The target is the OCT domain of the GTPase Obg from Staphylococcus epidermidis.

Target sequence: KHTPSADKFTISRDDDGAYVVSGNAIERMFKMTDFNSDPAVRRFARQMRSMGIDDALRERGCSNGDIVRILGGEFEFVE

Starting nanobody, numbered sequentially along the chain: QLQLVESGGGLVQPGGSLRLSCEASGFTVSDAMMGWYRQAPGKQRELVAYILSDGYTNYADSVKGRFTISRDNAKNTVYLQMNSLRPEDTAIYYCAKLSHYRRGDDPDYWGKGTPVTVSS

Predicted structure:
């Protein structure tokens, strides 16, 4: 058995030290999120966690207060 | 030393158009999520449009079909073309580098704002 459709993502580092998260699924979800809607933003945060992005960030050394960047948008990492 | 300078606001009749400009320095707008907020008297700020680093754009329902956000990377400038303006579009419009959605700390990297009045 193999991973069928990856909710795959890639974590890389920008020159300023931010953790850049990219990938088809997460970028699509980011684009569909209504950033004027608190429930929609909270739903996006939950989806990031369920995709394992938070865990992968921690494995890479990301800690409280570090910046996570998706398509230029910036979020503070909270453990 | 991030700096955002908005211009292009003014008084316009209903149905008219304005083009707002936002010149950025201290960072590259094409690497950022850039947006326009507006705030009318007595109301909370509303994010009306944004553009992502890959060029994807999004709009609040209240302006969809009437406003267009764009950028000119060579000039490090973001634009908001506002058509079919209505009195309810009256507000101070702010260009912003959008960051820290969970906690908007100082600086939120906002410009000084450019006022727009739509009135007959």
């Amino acid at each position: 058995k193999h991973t069928p459709s990856a909710d795959k993502f890639t974590i890389s580092r920008d020159d300023d030290g931010a953790y850049v998260v990219s990938g088809n699924a997460i970028e699509r979800m980011f684009k569909m999120t209504d950033f004027n809607s608190d429930p929609a933003v909270r739903r996006f945060a939950r989806q990031m966690r369920s995709m394992g992005i938070d865990d992968a960030l921690r494995e890479r050394g990301c800690s409280n207060g570090d910046i996570v960047r998706i398509l230029g948008g910036e979020f503070e990492f909270v453990e | 030393q991030l700096q955002l300078v908005e211009s292009g606001g003014g008084l316009v009749q209903p149905g008219g158009s304005l083009r707002l400009s936002c010149e950025a320095s201290g960072f590259t707008v094409s690497d950022a999520m850039m947006g326009w907020y507006r705030q009318a008297p007595g109301k909370q700020r509303e994010l009306v449009a944004y553009i992502l680093s890959d060029g994807y754009t999004n709009y609040a329902d209240s302006v969809k079909g009437r406003f267009t956000i764009s950028r000119d990377n060579a000039k490090n400038t973001v634009y908001l073309q506002m058509n079919s303006l209505r009195p309810e579009d009256t507000a101070i419009y702010y260009c912003a580098k959008l960051s820290h959605y969970r906690r908007g700390d100082d600086p939120d990297y906002w410009g000084k704002g450019t006022p727009v009045t739509v009135s007959s």

All structures here are computer models, and every effect on binding is predicted from them rather than measured.

What happens with histidine in place of the binder's Ala32 and tryptophan in place of Tyr101? Ala32 grazes target Gly72, while Tyr101 rests against target Phe75. Predicted affinity is about the same, so the starting design remains the running best. His32 hydrogen-bonds to target Glu74 and Trp101 reaches target Glu76 as well as Phe75, but the added contacts bring no evident benefit.

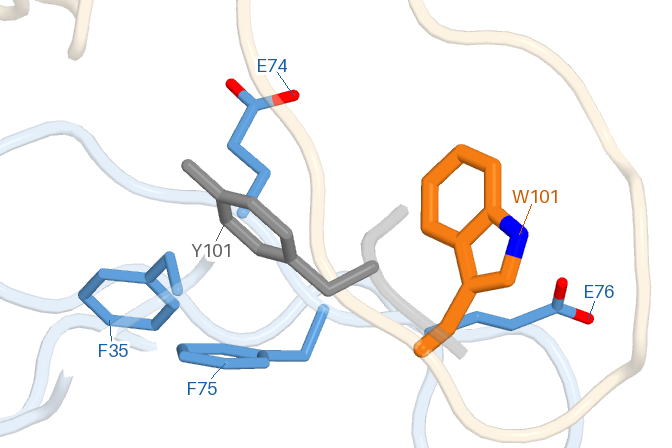
Tryptophan in place of Tyr101, with the old side chain gray, the new one orange, and target Phe35, Glu74, Phe75 and Glu76 blue. The close-ups each come from a single predicted structure, whose polar contacts are dashed; some don't hold up in repeat predictions, and the text doesn't count them.

How does the binder fare with arginine in place of Leu52 and histidine in place of Leu98? Leu52 nestles against target Phe30, Lys31 and Leu71, and Leu98 skims target Gly72, Gly73 and Glu74. The pair is expected to hurt badly and is dropped. The binder cannot be placed reliably. Putting a charge into a greasy patch is a plausible cause, though neither mutation is tested alone.

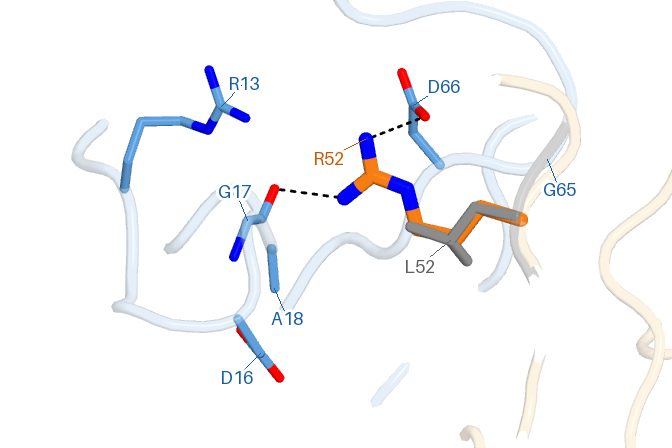
Arginine in place of Leu52, with the old binder overlaid on the new pose, near target Arg13, Asp16 and Asp66.

What about tyrosine in place of Met33 alone? This CDR1 methionine lies against target Phe30, Phe35, Gly72 and Gly73, and its backbone hydrogen-bonds to that of Gly72. Predicted affinity is far lower, and methionine stays. Tyr33 keeps the backbone bond, but both it and binder Tyr50 lose touch with target Phe35. A rigid ring with a polar tip probably fits this hydrophobic spot less well than a flexible chain.

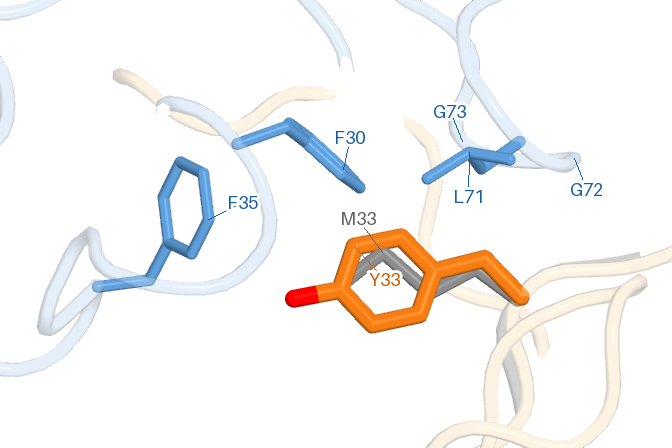
Tyrosine in place of Met33, among target Phe30, Phe35, Leu71, Gly72 and Gly73.

What comes of tyrosine in place of both Ser53 and Lys97, plus lysine in place of Arg102? Ser53 hydrogen-bonds to the backbone of target Leu71, Lys97 forms a salt bridge with target Glu74, and Arg102 sits near the similarly charged target Arg49. These mutations are expected to hurt severely, and none is kept. No dependable pose emerges. Losing the salt bridge or crowding the serine's site could each be responsible.

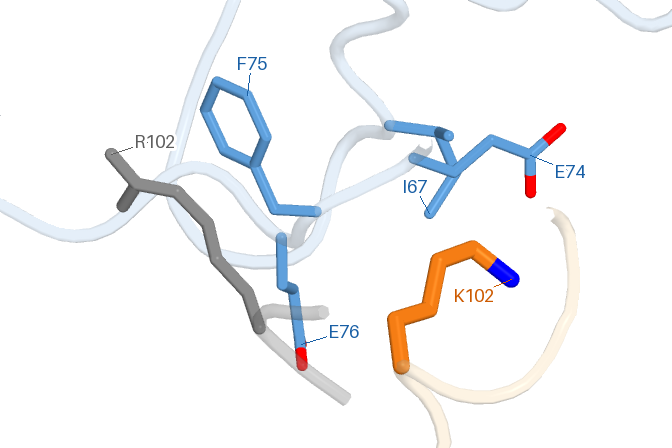
Lysine in place of Arg102, with the old binder overlaid on the new pose, near target Ile67, Glu74, Phe75 and Glu76.

And tyrosine in place of Ala32, phenylalanine in place of Met33 and threonine in place of Arg102? The old residues sit by target Gly72, the Phe30 and Phe35 patch, and Arg49, respectively. Predicted affinity is again far lower, leaving the running best unchanged. The modelled pose is too uncertain to show which mutation is responsible.

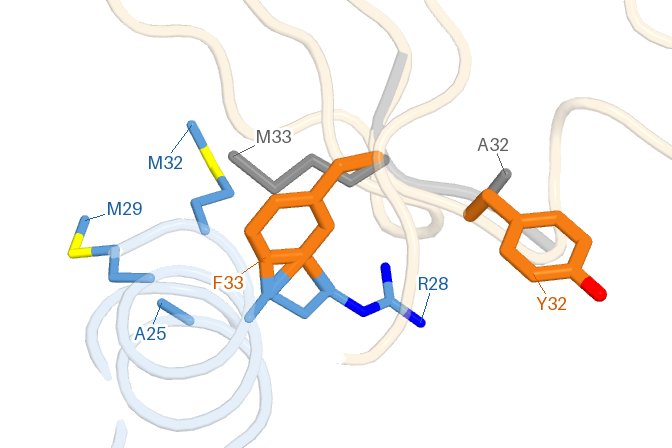
Phenylalanine in place of Met33 and tyrosine in place of Ala32, with the old binder overlaid on the new pose, near target Ala25, Arg28, Met29 and Met32.

What if phenylalanine in place of Met33 comes with phenylalanine in place of His100 and aspartate in place of Tyr101? Met33 covers the target's aromatic patch, His100 pairs backbones with target Glu74, and Tyr101 leans on target Phe75. Little change in affinity is predicted, so the set is left behind. Phe33 preserves methionine's contacts, Asp101 still meets Phe75, and Phe100 reaches hydrophobic target residues including Phe30, Phe35 and Phe44. A ring at position 33 can apparently be accommodated, although gains and losses may cancel here.

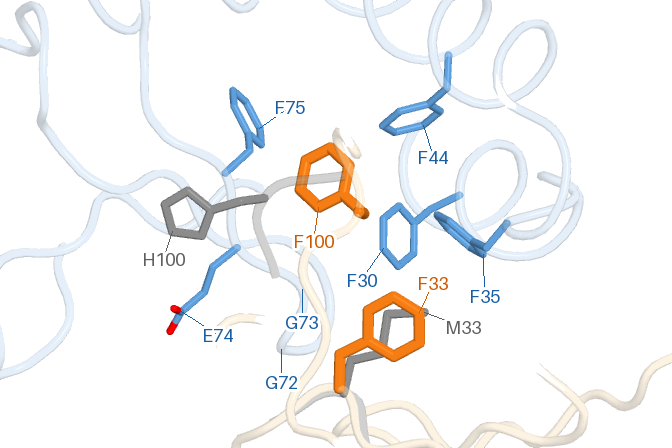
Phenylalanine in place of both His100 and Met33, with the old binder overlaid on the new pose, near target Phe30, Phe35, Phe44 and Phe75.

How about tyrosine in place of Ala32, with threonine in place of both Tyr101 and Arg102? Ala32 hardly reaches target Gly72, Tyr101 contacts target Phe75, and Arg102 faces target Arg49. Predicted affinity is higher, making this the new running best. Tyr32 lies against target Arg69, Thr101 meets target Ile67 and Glu74 through Glu76, and Thr102 brushes Glu76. Smaller side chains and less charge repulsion may let CDR3 settle along the target's strand, but no single mutation can take the credit.

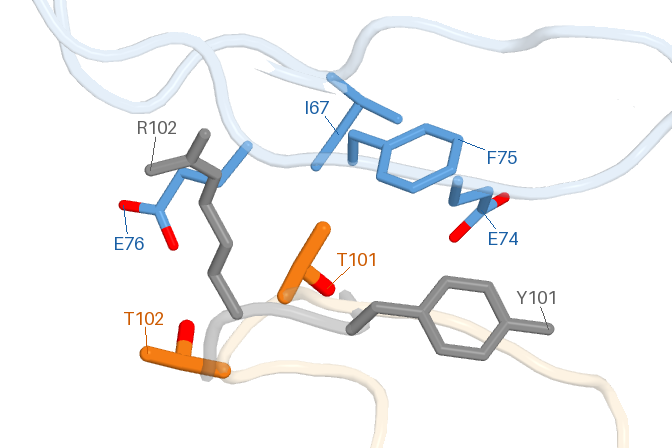
Threonine in place of both Tyr101 and Arg102, with the old binder overlaid on the new pose, near target Ile67, Glu74, Phe75 and Glu76.

What do isoleucine in place of Leu98 and leucine in place of Pro107 do? Leu98 lightly touches target Gly72 through Glu74, and Pro107 has no consistent partner. They are expected to make little difference and are not adopted. Leu107 finds target Glu76, but binder Tyr32 trades target Arg69 for Glu74 and other packing slips, suggesting an even exchange.

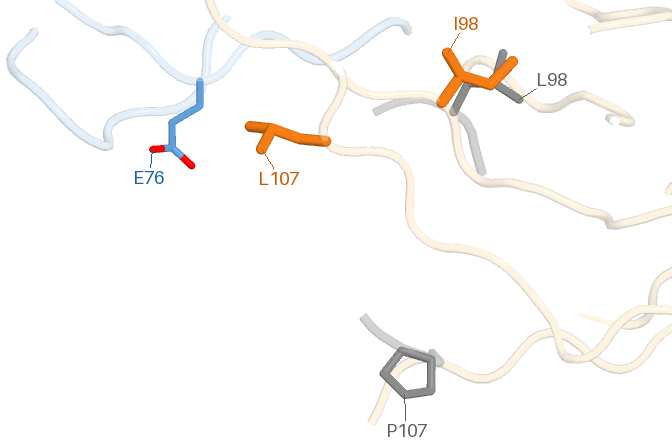
Isoleucine in place of Leu98 and leucine in place of Pro107, with target Glu76.

What follows from arginine in place of Asp31 and asparagine in place of Asp108? Asp31 grazes target Arg69 and Gly72, while Asp108 makes no lasting contact. This pair is expected to help, and both join the running best. Arg31 forms a salt bridge with target Asp14, the start of a run of aspartates, while Asn108 stays unengaged. Matching that acidic patch is the likeliest explanation, though both mutations remove negative charge and their effects are not separated.

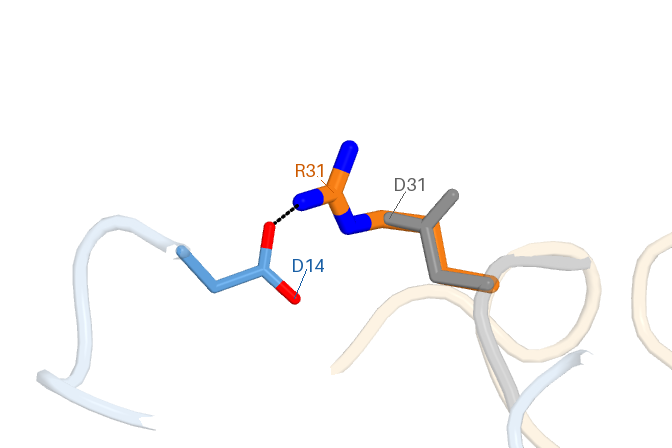
Arginine in place of Asp31, with target Asp14.

Where do isoleucine in place of Leu98, phenylalanine in place of His100 and proline in place of Asp106 lead? Leu98 is marginal to the interface, His100 now rests on target Phe35 and Phe75, and Asp106 has no regular contact. Predicted affinity holds level, and the running best stands. Phe100 adds target Val41 and a backbone bond to target Glu76, perhaps offset by binder Ser99 losing its hydrogen bond to target Glu74.

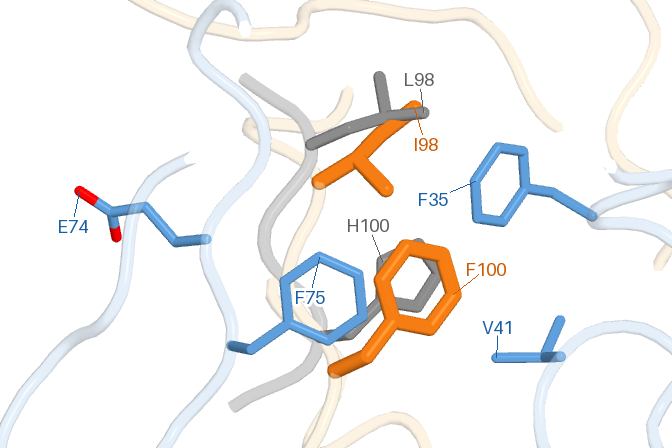
Phenylalanine in place of His100 and isoleucine in place of Leu98, with target Phe35, Val41, Glu74 and Phe75.

What is the effect of glutamine in place of Tyr32, with tyrosine in place of both Met33 and His100? Tyr32 contacts target Arg69, and the other two share target Phe35. Predicted affinity is much lower, so all are discarded. Gln32 hydrogen-bonds to target Glu74 and both new tyrosines touch Phe35, but binder Tyr50 loses it. The same loss accompanies Tyr33 alone, making that mutation the leading suspect.

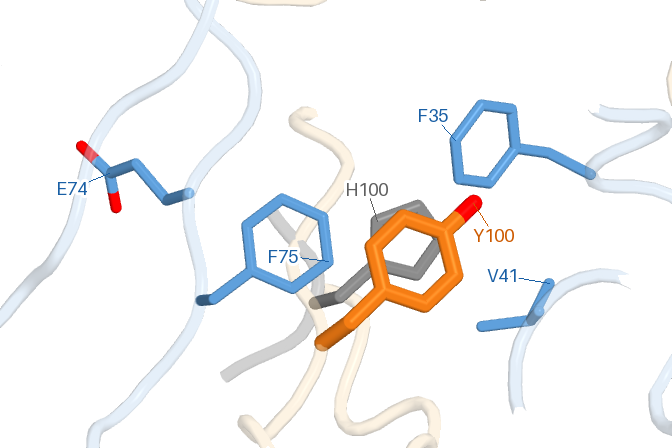
Tyrosine in place of His100, with target Phe35, Val41, Glu74 and Phe75.

What does leucine in place of Pro107 do by itself? The proline has no stable contact with the target. The mutation is expected to be roughly neutral and is set aside. Leu107 again lies against target Glu76, but this contact seems worth little alone, or is balanced by small losses elsewhere.

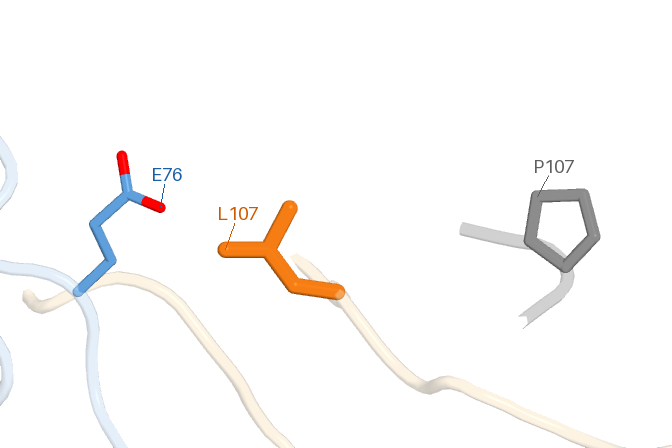
Leucine in place of Pro107, with the old binder overlaid on the new pose, near target Glu76.

And if leucine in place of Pro107 comes with isoleucine in place of Leu98 and glutamate in place of Asp105? Of the old residues, only Leu98 touches the target, faintly, at Gly72 through Glu74. Predicted affinity is slightly higher, and all three are carried forward. Leu107 meets target Glu76, Ile98 remains peripheral, and Glu105 finds no partner. Much the same contacts appear in neutral trials, so they do not explain this small gain.

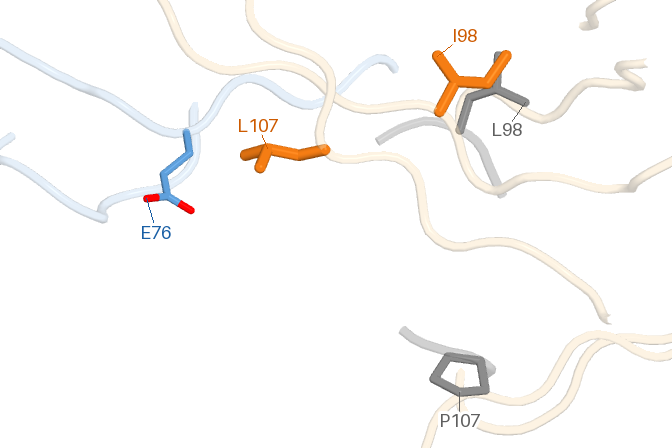
Isoleucine in place of Leu98 and leucine in place of Pro107, with target Glu76.

How do glycine in place of Thr102 and lysine in place of Arg103 compare? Thr102 now sits against target Phe75 and Phe77 and bonds to the backbones of Glu76 and Val78. Arg103 touches target Val78 and bonds to the backbone of Glu79. Predicted affinity scarcely moves, and neither is retained. Lys103 makes only glancing contacts, while Gly102 keeps the Glu76 bond and hydrogen-bonds to target Arg49. The backbone may matter more than the side chains here.

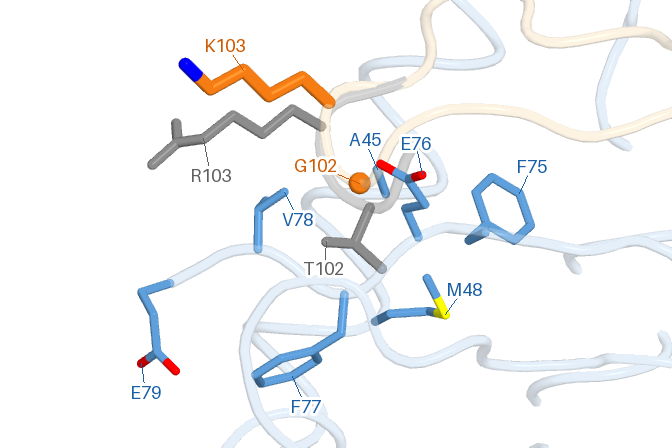
Glycine in place of Thr102 and lysine in place of Arg103, with target Ala45, Met48 and Phe75 through Glu79.

What happens with tyrosine in place of both Leu52 and Asn58, and asparagine in place of Asp106? Leu52 contacts target Phe30, Lys31 and Leu71, Asn58 is unengaged, and Asp106 now lies near target Asp38. The combination is expected to hurt and is dropped. Tyr52 keeps leucine's partners, but binder Leu47 and Tyr50 come away from target Phe35, and Leu47 loses its bond to target Asn36. Extra bulk in CDR2 may displace this side of the interface.

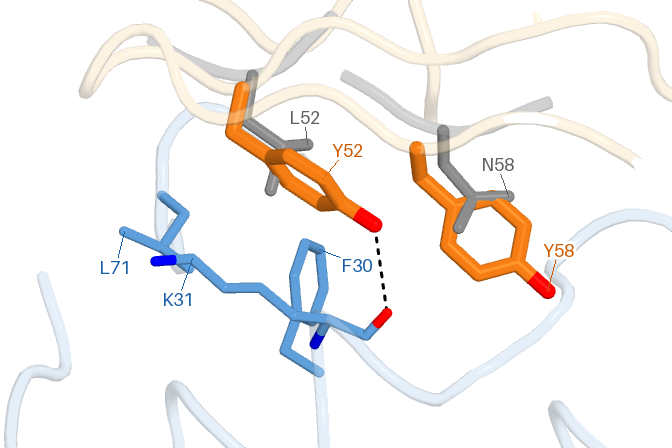
Tyrosine in place of both Leu52 and Asn58, with target Phe30, Lys31 and Leu71.

What about glycine in place of Tyr32, leucine in place of Ile98 and tyrosine in place of Thr101? Tyr32 now rests on target Glu74, Ile98 skims Gly73 and Glu74, and Thr101 touches target Val78. This trial gives far lower predicted affinity, so the running best holds. Gly32 only grazes target Gly72, Tyr101 sits by target Ile67, Phe75 and Glu76, and binder Leu47 and Tyr50 again lose target Phe35. Together the mutations appear to shift how the binder sits.

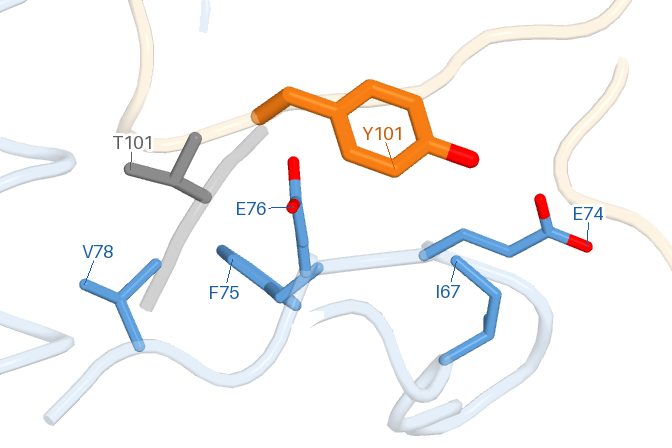
Tyrosine in place of Thr101, with target Ile67, Glu74, Phe75, Glu76 and Val78.

How does histidine in place of Thr101 fare alone? The threonine lies against target Val78. The mutation is expected to hurt, and threonine stays. His101 still touches Val78, but neighboring binder Thr102 loses target Phe75. In the loop's current arrangement, a ring at position 101 probably disturbs the fit along the strand.

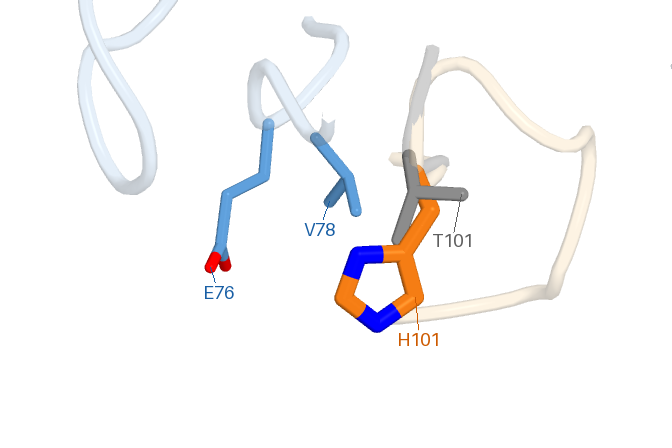
Histidine in place of Thr101, with target Glu76 and Val78.

What does proline in place of Asp106 do alone? The aspartate sits close to another negative charge, target Asp38. Predicted affinity is higher, and proline enters the running best. Pro106 has no persistent target contact, so relief of repulsion is the likely reason, perhaps with stiffening of the loop. Earlier trials remove this charge without a gain, but they carry other mutations, and the previous proline trial precedes the approach to Asp38.

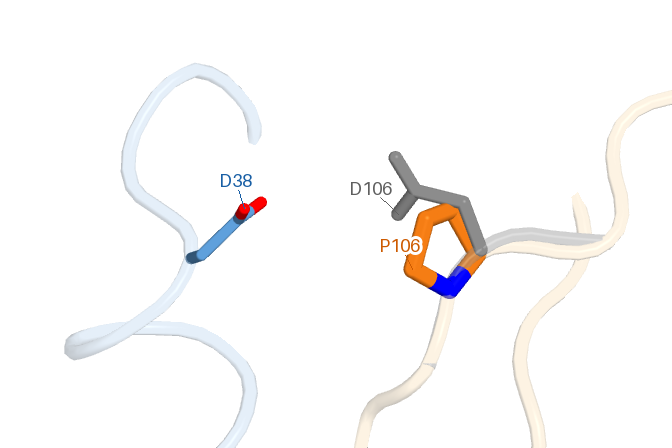
Proline in place of Asp106, with target Asp38.

That design is the best overall, with far higher predicted affinity than the start. It carries Arg31, Tyr32, Ile98, Thr101, Thr102, Glu105, Pro106, Leu107 and Asn108.

Final sequence: QLQLVESGGGLVQPGGSLRLSCEASGFTVSRYMMGWYRQAPGKQRELVAYILSDGYTNYADSVKGRFTISRDNAKNTVYLQMNSLRPEDTAIYYCAKISHTTRGEPLNYWGKGTPVTVSS

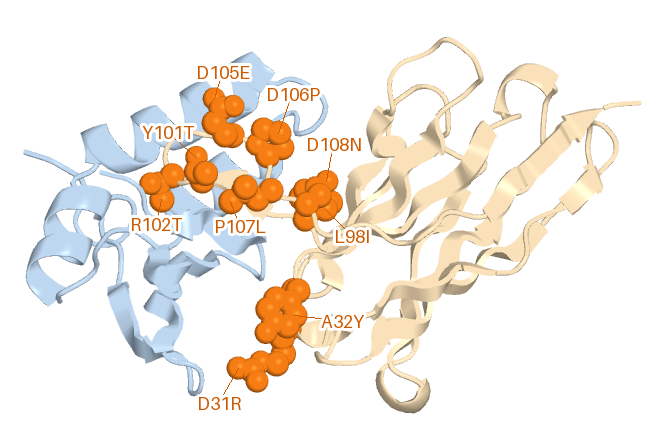
The final complex, with the target pale blue, the binder pale orange, and side chains that differ from the start as orange spheres.

The predictions favor a binder that covers the target's hydrophobic Phe30, Phe35 and Leu71 with flexible or moderately sized nonpolar side chains at Met33 and Leu52, supported by Leu47 and Tyr50. They also favor a CDR3 that pairs backbones with target Glu74 and Glu76 through His100 and Thr102, with a compact threonine at 101 and a small, uncharged residue at 102. Binder Ser53 bonds to the target's backbone at Leu71 and Gly72, while Tyr32 and Leu107 lie against target Glu74 and Glu76.

Around this core, the favored charges are complementary: binder Arg31 by target Asp14 and Asp15, binder Asp54 by target Lys31, and binder Lys97 by target Glu74. The clearest things to avoid in the binder are tyrosine at 33, histidine at 101 and a negative charge at 106 facing target Asp38. Combined mutations also cast doubt on charge or bulk at 52. Added contacts alone often leave predicted affinity unchanged, whereas every trial that pulls binder Tyr50 off target Phe35 is expected to hurt.